The target is the ferritin-like diiron domain of Drosophila melanogaster ferritin light chain.

Target sequence: FAGIDHIEPEIQSYINANLAKSYDYLLLATHFNSYQKNRPGFQKLYQGLSDRSFEDSIALIKQVTRRGGIVDFNTRHESSGSVSTKRGTLEVDELHSLALALDTEKQLATGATHVHSRATHATDAERDPELAHYFEENFLGKQAESVRKLSGYANDLAKLM

Starting minibinder: NDAVKTKIDLVERWLRRLRRYLKDVEESEEKSESTIELIRRLIEGKEKFLEEYQEELAELEAQ

Backbone model:
């Protein structure tokens, strides 16, 4: 349990990123379910990404608190600038939304790799094999698959244009 | 006005998700008081945003 103290900033950052991105994905799902857009396929995609990021955040919180760590959130977070507008109405088309989602999933994949690397390459006293295994089992492959799928969707949509 | 209404709708949907998850955790046989407390703090933060947005909307509609 000594290792959790040494990587807490990295896992905290990753938890906060997942929560923030879950909120951003919910905004995108709401956008594509709106009267003007009415795109059920995109709504379903972003609702699923939102649900997954939320569940991942909760699971990570439980991992940290089960081991005696403390989670500190930015509880006053608003939607990120990448998917919000100052005037309120989201103005993003389908291809642009895929580019935003792809960038988001790449950032989450990089974050998972960073937490895993810190858990694996710490000194003997600071190494955290349990956390490294947890990320191997639950995050690294899943995040790589998300990036691959979104890249494919974006490429397929661009070919139709 | 539509921007503020969109923010309210989003926050209300987010809070419904959090409250549903909190209820599930509270009713489980494997209760975690630390997880319950963390979820409650998340809810409180978003409730404050909701209040701020509702006040903003009321001001705009009074104009």
């Amino acid at each position: 349990f000594a290792g959790i103290d040494h990587i807490e900033p990295e896992i905290q950052s990753y938890i906060n990123a997942n929560l923030a991105k879950s909120y951003d994905y919910l905004l995108l799902a709401t956008h594509f379910n709106s009267y003007q857009k009415n795109r059920p396929g995109f709504q379903k995609l972003y609702q699923g990404l939102s649900d997954r990021s939320f569940e991942d955040s909760i699971a990570l919180i439980k991992q940290v608190t089960r081991r005696g760590g403390i989670v500190d959130f930015n509880t006053r977070h608003e939607s990120s600038g990448s998917v919000s507008t100052k005037r309120g109405t989201l103005e993003v088309d389908e291809l642009h939304s895929l580019a935003l989602a792809l960038d988001t999933e790449k950032q989450l994949a990089t974050g998972a790799t960073h937490v895993h690397s810190r858990a694996t390459h710490a000194t003997d006293a600071e190494r955290d094999p349990e956390l490294a295994h947890y990320f191997e089992e639950n995050f690294l492959g899943k995040q790589a698959e998300s990036v691959r799928k979104l890249s494919g969707y974006a490429n397929d949509l661009a070919k139709l244009m | 006005n539509d921007a503020v209404k969109t923010k309210i709708d989003l926050v209300e949907r987010w809070l419904r998700r959090l409250r549903r998850y909190l209820k599930d955790v509270e009713e489980s046989e494997e209760k975690s008081e630390s997880t319950i407390e963390l979820i409650r703090r998340l809810i409180e933060g978003k409730e404050k945003f909701l209040e701020e947005y509702q006040e903003e909307l009321a001001e705009l509609e009074a104009q």

All structures and binding effects here are computed predictions, not experimental observations.

The first mutant, p.Gly45His/p.Phe49Lys/p.Tyr53Lys, is predicted to bind more weakly than the start, which remains the parent sequence (the best design so far). On the parent's second helix, Phe49 rests against target Arg76 and Glu78, Tyr53 hydrogen-bonds to that glutamate, and Gly45 grazes target Thr75. The mutant cannot be placed reliably, and no single swap can be blamed.

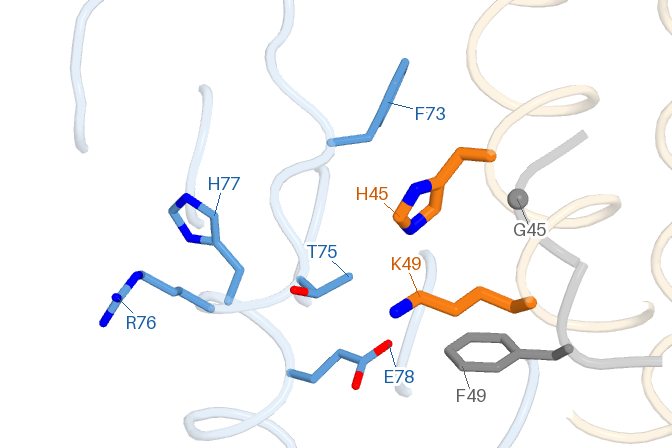
Swaps p.Gly45His/p.Phe49Lys near target Thr75, Arg76 and Glu78, with old side chains gray, new ones orange and target residues blue. Only one of the repeated predictions is pictured each time, with dashes for its possible hydrogen bonds; the description keeps to bonds found in a majority of the models.

With p.Glu37Arg/p.Leu38Phe, the modelled interaction gets much stronger, and both swaps are kept. Binder position 38 retains target Val71 and Phe73 and trades Ile61 for Leu19, while the pose shifts and binder Ser34 hydrogen-bonds to the Val71 backbone. The ring may fill this hydrophobic patch better. Position 37 makes no lasting contact either way, but its contribution cannot be excluded.

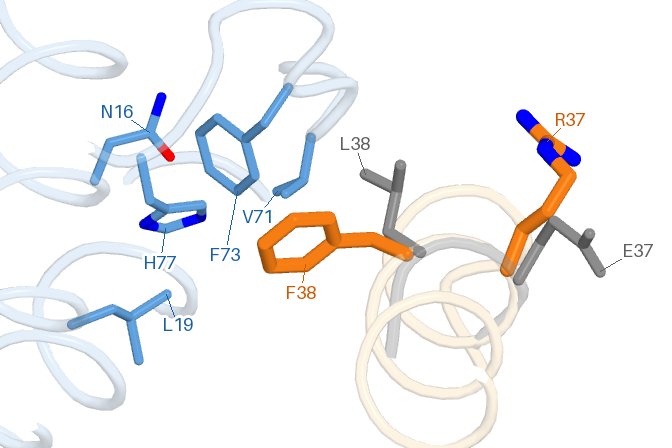
Swaps p.Glu37Arg/p.Leu38Phe near target Leu19, Val71 and Phe73, old binder overlaid on the new pose.

Mutant p.Arg17Asn/p.Leu18Trp/p.Tyr21Trp is far inferior by the score. Asparagine cannot reproduce Arg17's salt bridge to target Asp51, and the tryptophans add bulk where Leu18 and Tyr21 met target Phe54 and Ile58. Without a dependable pose, the cause stays uncertain.

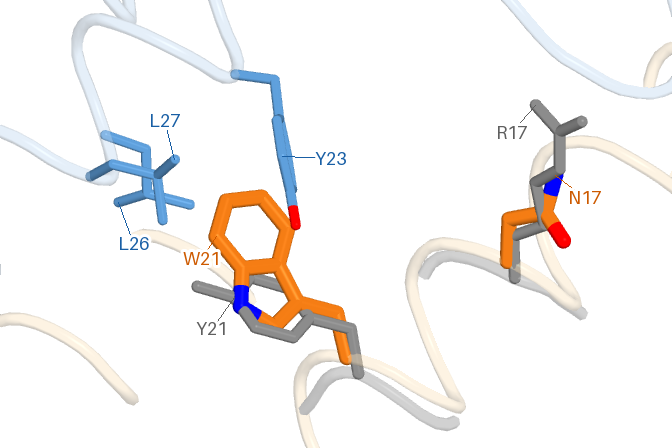
Swaps p.Arg17Asn/p.Tyr21Trp with target Tyr23, Leu26 and Leu27, old binder overlaid on the new pose.

The swap p.Tyr21Val leaves predicted binding about the same and is not adopted. Valine keeps target Ile58 and adds Phe54, but the shifted binder loses its hydrogen bond to target Val71. Gains and losses may cancel.

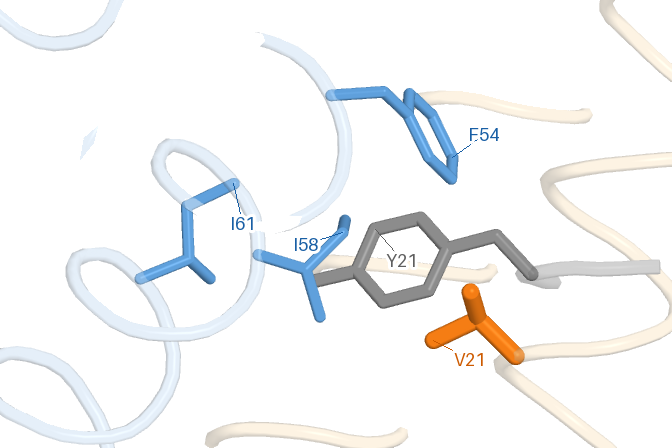
Swap p.Tyr21Val beside target Phe54, Ile58 and Ile61.

Mutant p.Arg41Ile roughly ties with the parent sequence, which stays. Both side chains only brush target Phe73, suggesting a peripheral position where charge matters little.

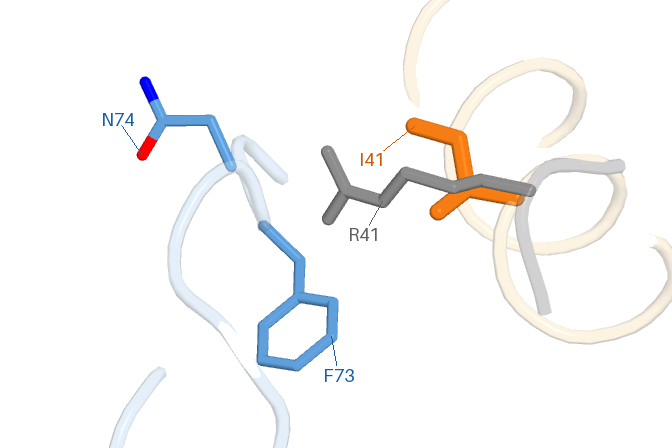
Swap p.Arg41Ile beside target Phe73 and Asn74.

Next, p.Asp2Gln/p.Leu10Ser/p.Tyr21Trp is predicted to bind more tightly and becomes the parent sequence. Ser10 gives up leucine's contacts with target Tyr23 and Leu26, keeps Leu27 and hydrogen-bonds to Thr30. The broader ring of Trp21 extends from target Ile58 to Phe54 and Ile61, while binder position 2 stays marginal. Either contact change could help, and Trp21 evidently can be accommodated when Arg17 and Leu18 remain.

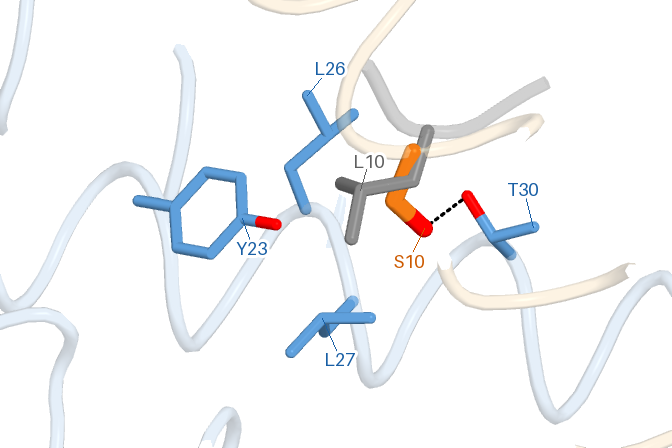
Swap p.Leu10Ser among target Tyr23, Leu26, Leu27 and Thr30.

The pair p.Ser10Tyr/p.Arg13Tyr is expected to hurt badly. Ser10 sat against target Leu27 and Thr30, and Arg13 against target Leu26. Two aromatic rings may crowd this helix face, though the mutant has no trustworthy pose to confirm it.

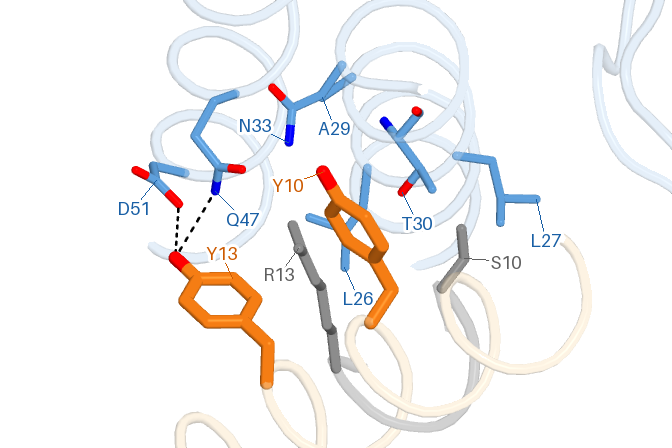
Swaps p.Ser10Tyr/p.Arg13Tyr near target Leu26, Leu27 and Thr30.

With p.Trp14Tyr, the modelled interaction is essentially unchanged, so tryptophan stays. Trp14 lies among target Leu19, Ser22, Tyr23, Leu26 and Phe54. Tyrosine preserves most of that packing and hydrogen-bonds to Ser22 and the Leu19 backbone, while binder Arg17 loses its bond to Ser22. Another aromatic ring apparently serves comparably.

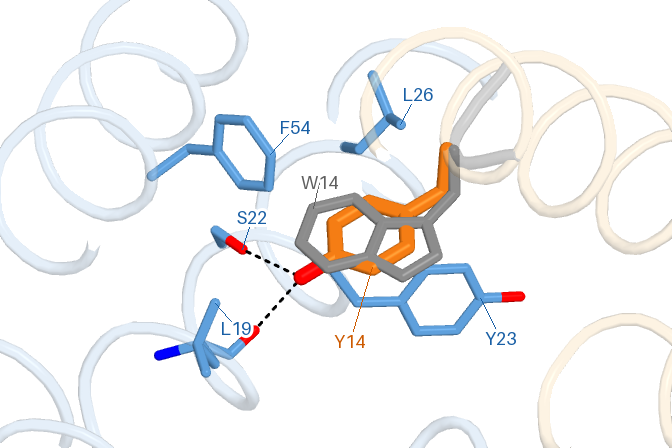
Swap p.Trp14Tyr among target Leu19, Ser22, Tyr23 and Phe54.

For p.Leu18Tyr/p.Arg41Gln/p.Lys46Ile, predicted binding is much weaker. In the parent, Leu18 touches target Phe54, Arg41 can pair with target Asp72, and Lys46 lies against target Tyr23. No reliable arrangement emerges for the mutant. Since position 41 earlier tolerated losing its charge, the other swaps seem likelier causes.

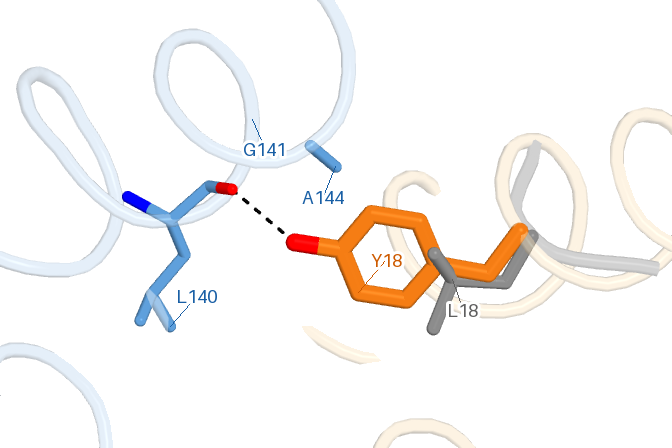
Swap p.Leu18Tyr with target Leu140, Gly141 and Ala144, old binder overlaid on the new pose.

On its own, p.Ser10Lys makes the modelled interaction far weaker. Serine fitted against target Leu27 and Thr30, whereas the lysine mutant finds no convincing placement. A long, charged side chain probably suits this close, largely nonpolar surface poorly.

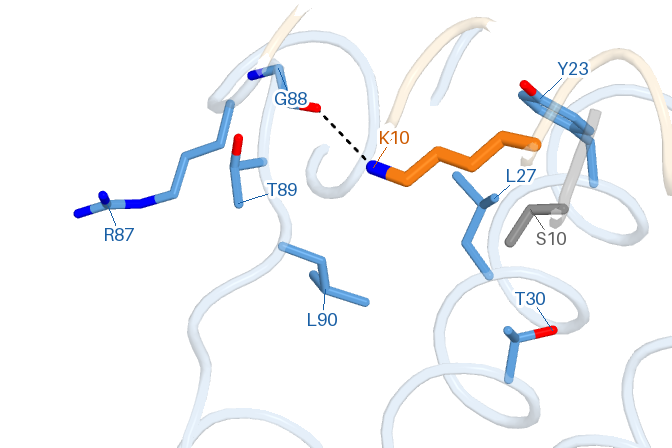
Swap p.Ser10Lys near target Tyr23, Leu27, Thr30 and Arg87.

At the same position, p.Ser10Ala is slightly superior by the score and is carried forward. Alanine touches target Leu27 and Thr30 without serine's hydrogen bond. That bond appears dispensable, perhaps because a methyl group is easier to remove from water than a hydroxyl.

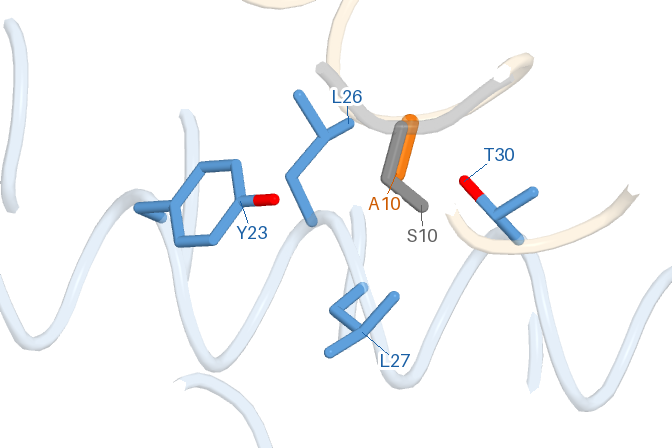
Swap p.Ser10Ala among target Tyr23, Leu26, Leu27 and Thr30.

Mutant p.Thr6Ile/p.Trp14Met/p.Arg41Lys is predicted to bind about as well as the parent sequence and is not kept. Met14 holds target Tyr23, Leu26 and Phe54 but loses Leu19 and Ser22. Ile6 adds target Ser34, and Lys41 forms a salt bridge with target Asp72, possibly compensating for the missing ring.

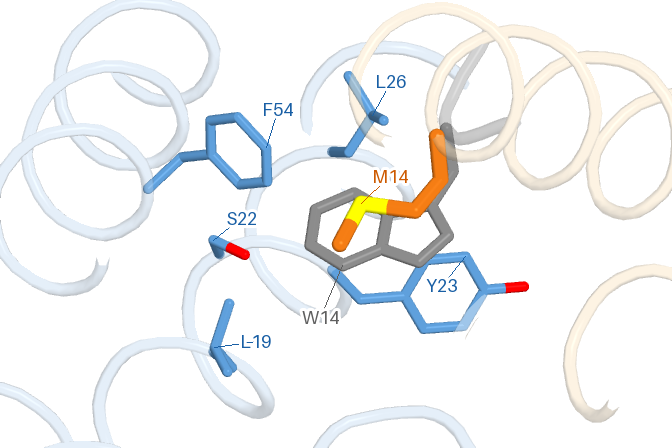
Swap p.Trp14Met among target Leu19, Tyr23, Leu26 and Phe54.

Combining p.Thr6Ser/p.Trp14Asp is expected to hurt severely. Serine trims the side chain that met target Thr30 and His31, and aspartate puts a charge where tryptophan covered mostly hydrophobic residues. The latter seems costlier, but the swaps are not separated and the pose is unresolved.

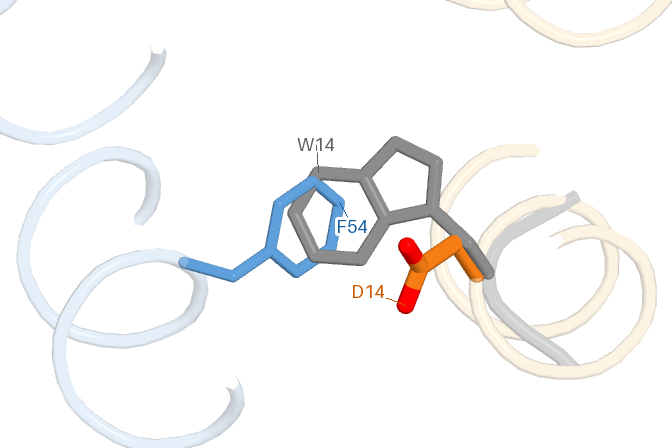
Swap p.Trp14Asp with target Phe54, old binder overlaid on the new pose.

The modelled interaction gets weaker with p.Trp14Leu. Of tryptophan's target partners, leucine retains only Tyr23, and binder Arg17 loses its links to target Ser22 and Asp51. Hydrophobicity alone seems insufficient: tyrosine and methionine both reached across to target Phe54, which leucine does not.

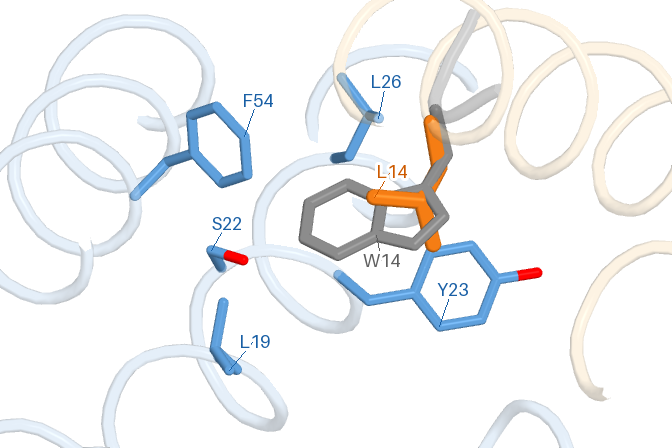
Swap p.Trp14Leu among target Ser22, Tyr23, Leu26 and Phe54.

Mutant p.Asp9Thr/p.Arg17Glu is inferior by the score. The binder sits differently, with position 9 moving from target Thr30 to Leu26. Glu17 still touches target Phe54 but lacks arginine's hydrogen bonds to Ser22 and Ser50 and its salt bridge to Asp51. Repulsion from that aspartate plausibly contributes.

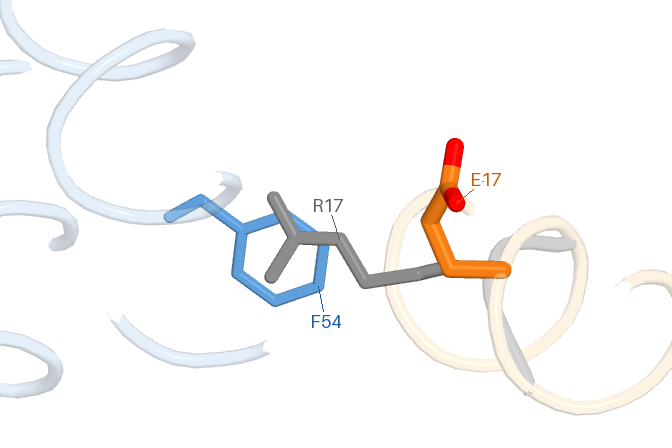
Swap p.Arg17Glu with target Phe54, old binder overlaid on the new pose.

The swap p.Arg13Leu is predicted to be neutral, and the parent sequence stands. Both residues lean on target Leu26, so arginine's nonpolar stem may matter more here than its charge.

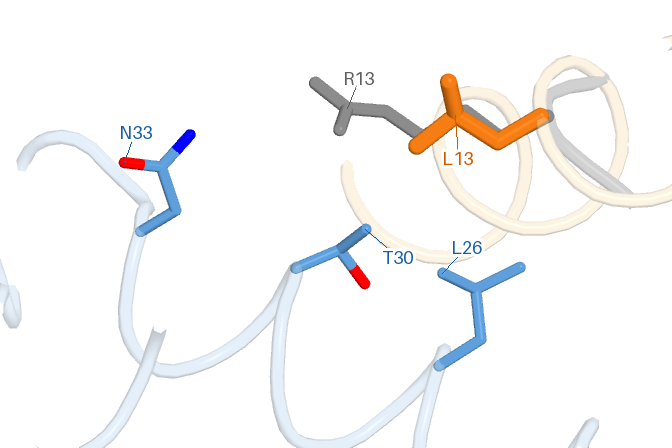
Swap p.Arg13Leu near target Leu26, Thr30 and Asn33.

After p.Ala10Val/p.Leu18Gly/p.Ser32Asn, modelled binding hardly changes, and none of the swaps is retained. Val10 adds target Tyr23 and Leu26, and loop residue Asn32 settles against target Thr65. However, Gly18 nearly loses target Phe54, and binder Trp14 releases target Leu19 and Ser22. The tie may hide opposing effects.

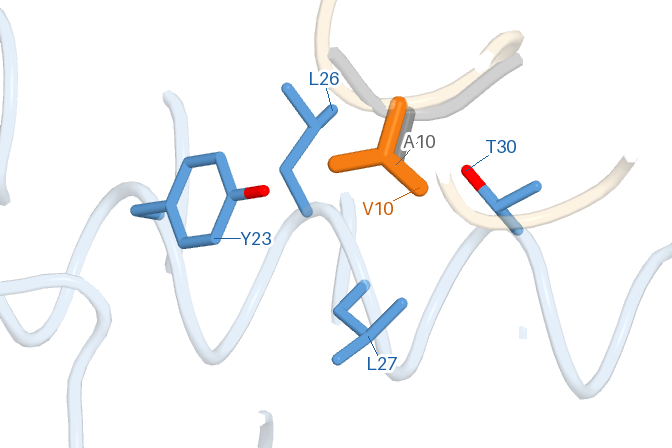
Swap p.Ala10Val among target Tyr23, Leu26, Leu27 and Thr30.

Mutant p.Ala3Lys/p.Arg17Phe is predicted to bind far more weakly. In a different pose, Lys3 reaches target Gly88, and Phe17 contacts target Phe54, Ile58 and Lys62. The added packing apparently cannot replace arginine's polar links to target Ser22, Ser50 and Asp51, although Lys3 may share the blame.

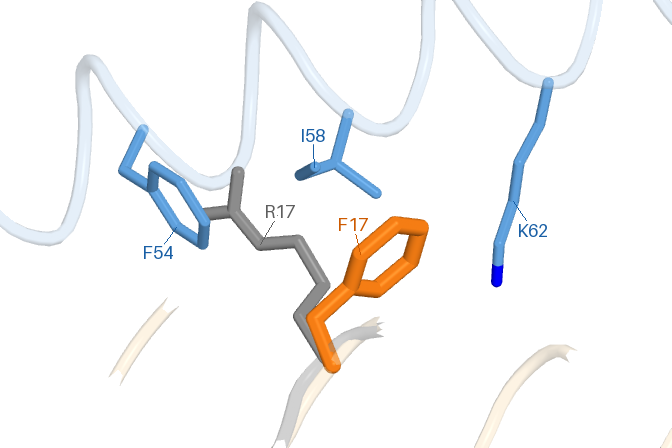
Swap p.Arg17Phe with target Phe54, Ile58 and Lys62, old binder overlaid on the new pose.

With p.Lys7Asp/p.Val11Phe/p.Trp14Arg, the modelled interaction gets much weaker. Asp7 trades a backbone bond to target Gly88 for links to Asn33 and Arg87, and binder position 11 moves from target Tyr23 to Leu26. Arg14 abandons most of tryptophan's packing to engage target Ser50 and Asp51, while the shifted binder's Thr6 leaves target Thr30 and His31. The new salt bridges seem not to repay the lost packing.

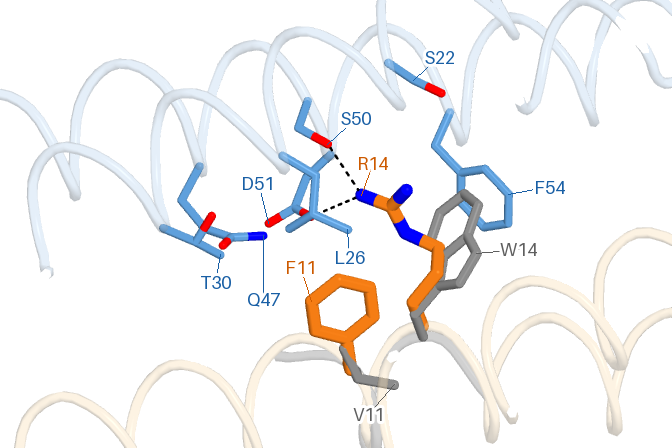
Swaps p.Val11Phe/p.Trp14Arg with target Leu26, Ser50, Asp51 and Phe54, old binder overlaid on the new pose.

The best design overall carries p.Asp2Gln/p.Leu10Ala/p.Tyr21Trp/p.Glu37Arg/p.Leu38Phe and is predicted to bind far more tightly than the start, with a confidently modelled interface.

Final sequence: NQAVKTKIDAVERWLRRLRRWLKDVEESEEKSESTIRFIRRLIEGKEKFLEEYQEELAELEAQ

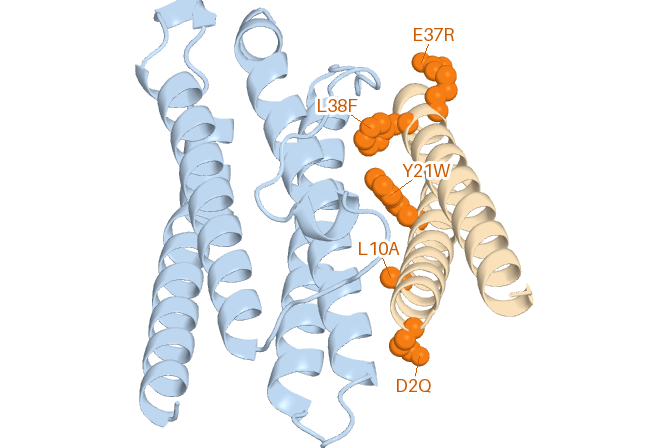
The final complex, target pale blue and binder pale orange, with side chains that differ from the start as orange spheres.

The predictions favor a first helix anchored by binder positions 14 and 17. Position 14 suits tryptophan or tyrosine, and perhaps methionine, spanning target Tyr23, Leu26 and Phe54. Position 17 suits arginine, which joins target Ser22, Ser50 and Asp51. Position 10 does best with alanine against target Leu27 and Thr30, although serine, valine and leucine are accommodated. The better-ranked designs also place Trp21 over target Phe54, Ile58 and Ile61, and the second helix's Phe38 against target Leu19, Ile61, Val71 and Phe73, though neither swap was tested alone.

The predictions disfavor lysine at binder position 10 and leucine at 14. With less certainty, because the swaps came in groups, they also argue against a bulky ring at 10, a charge at 14, and replacing Arg17.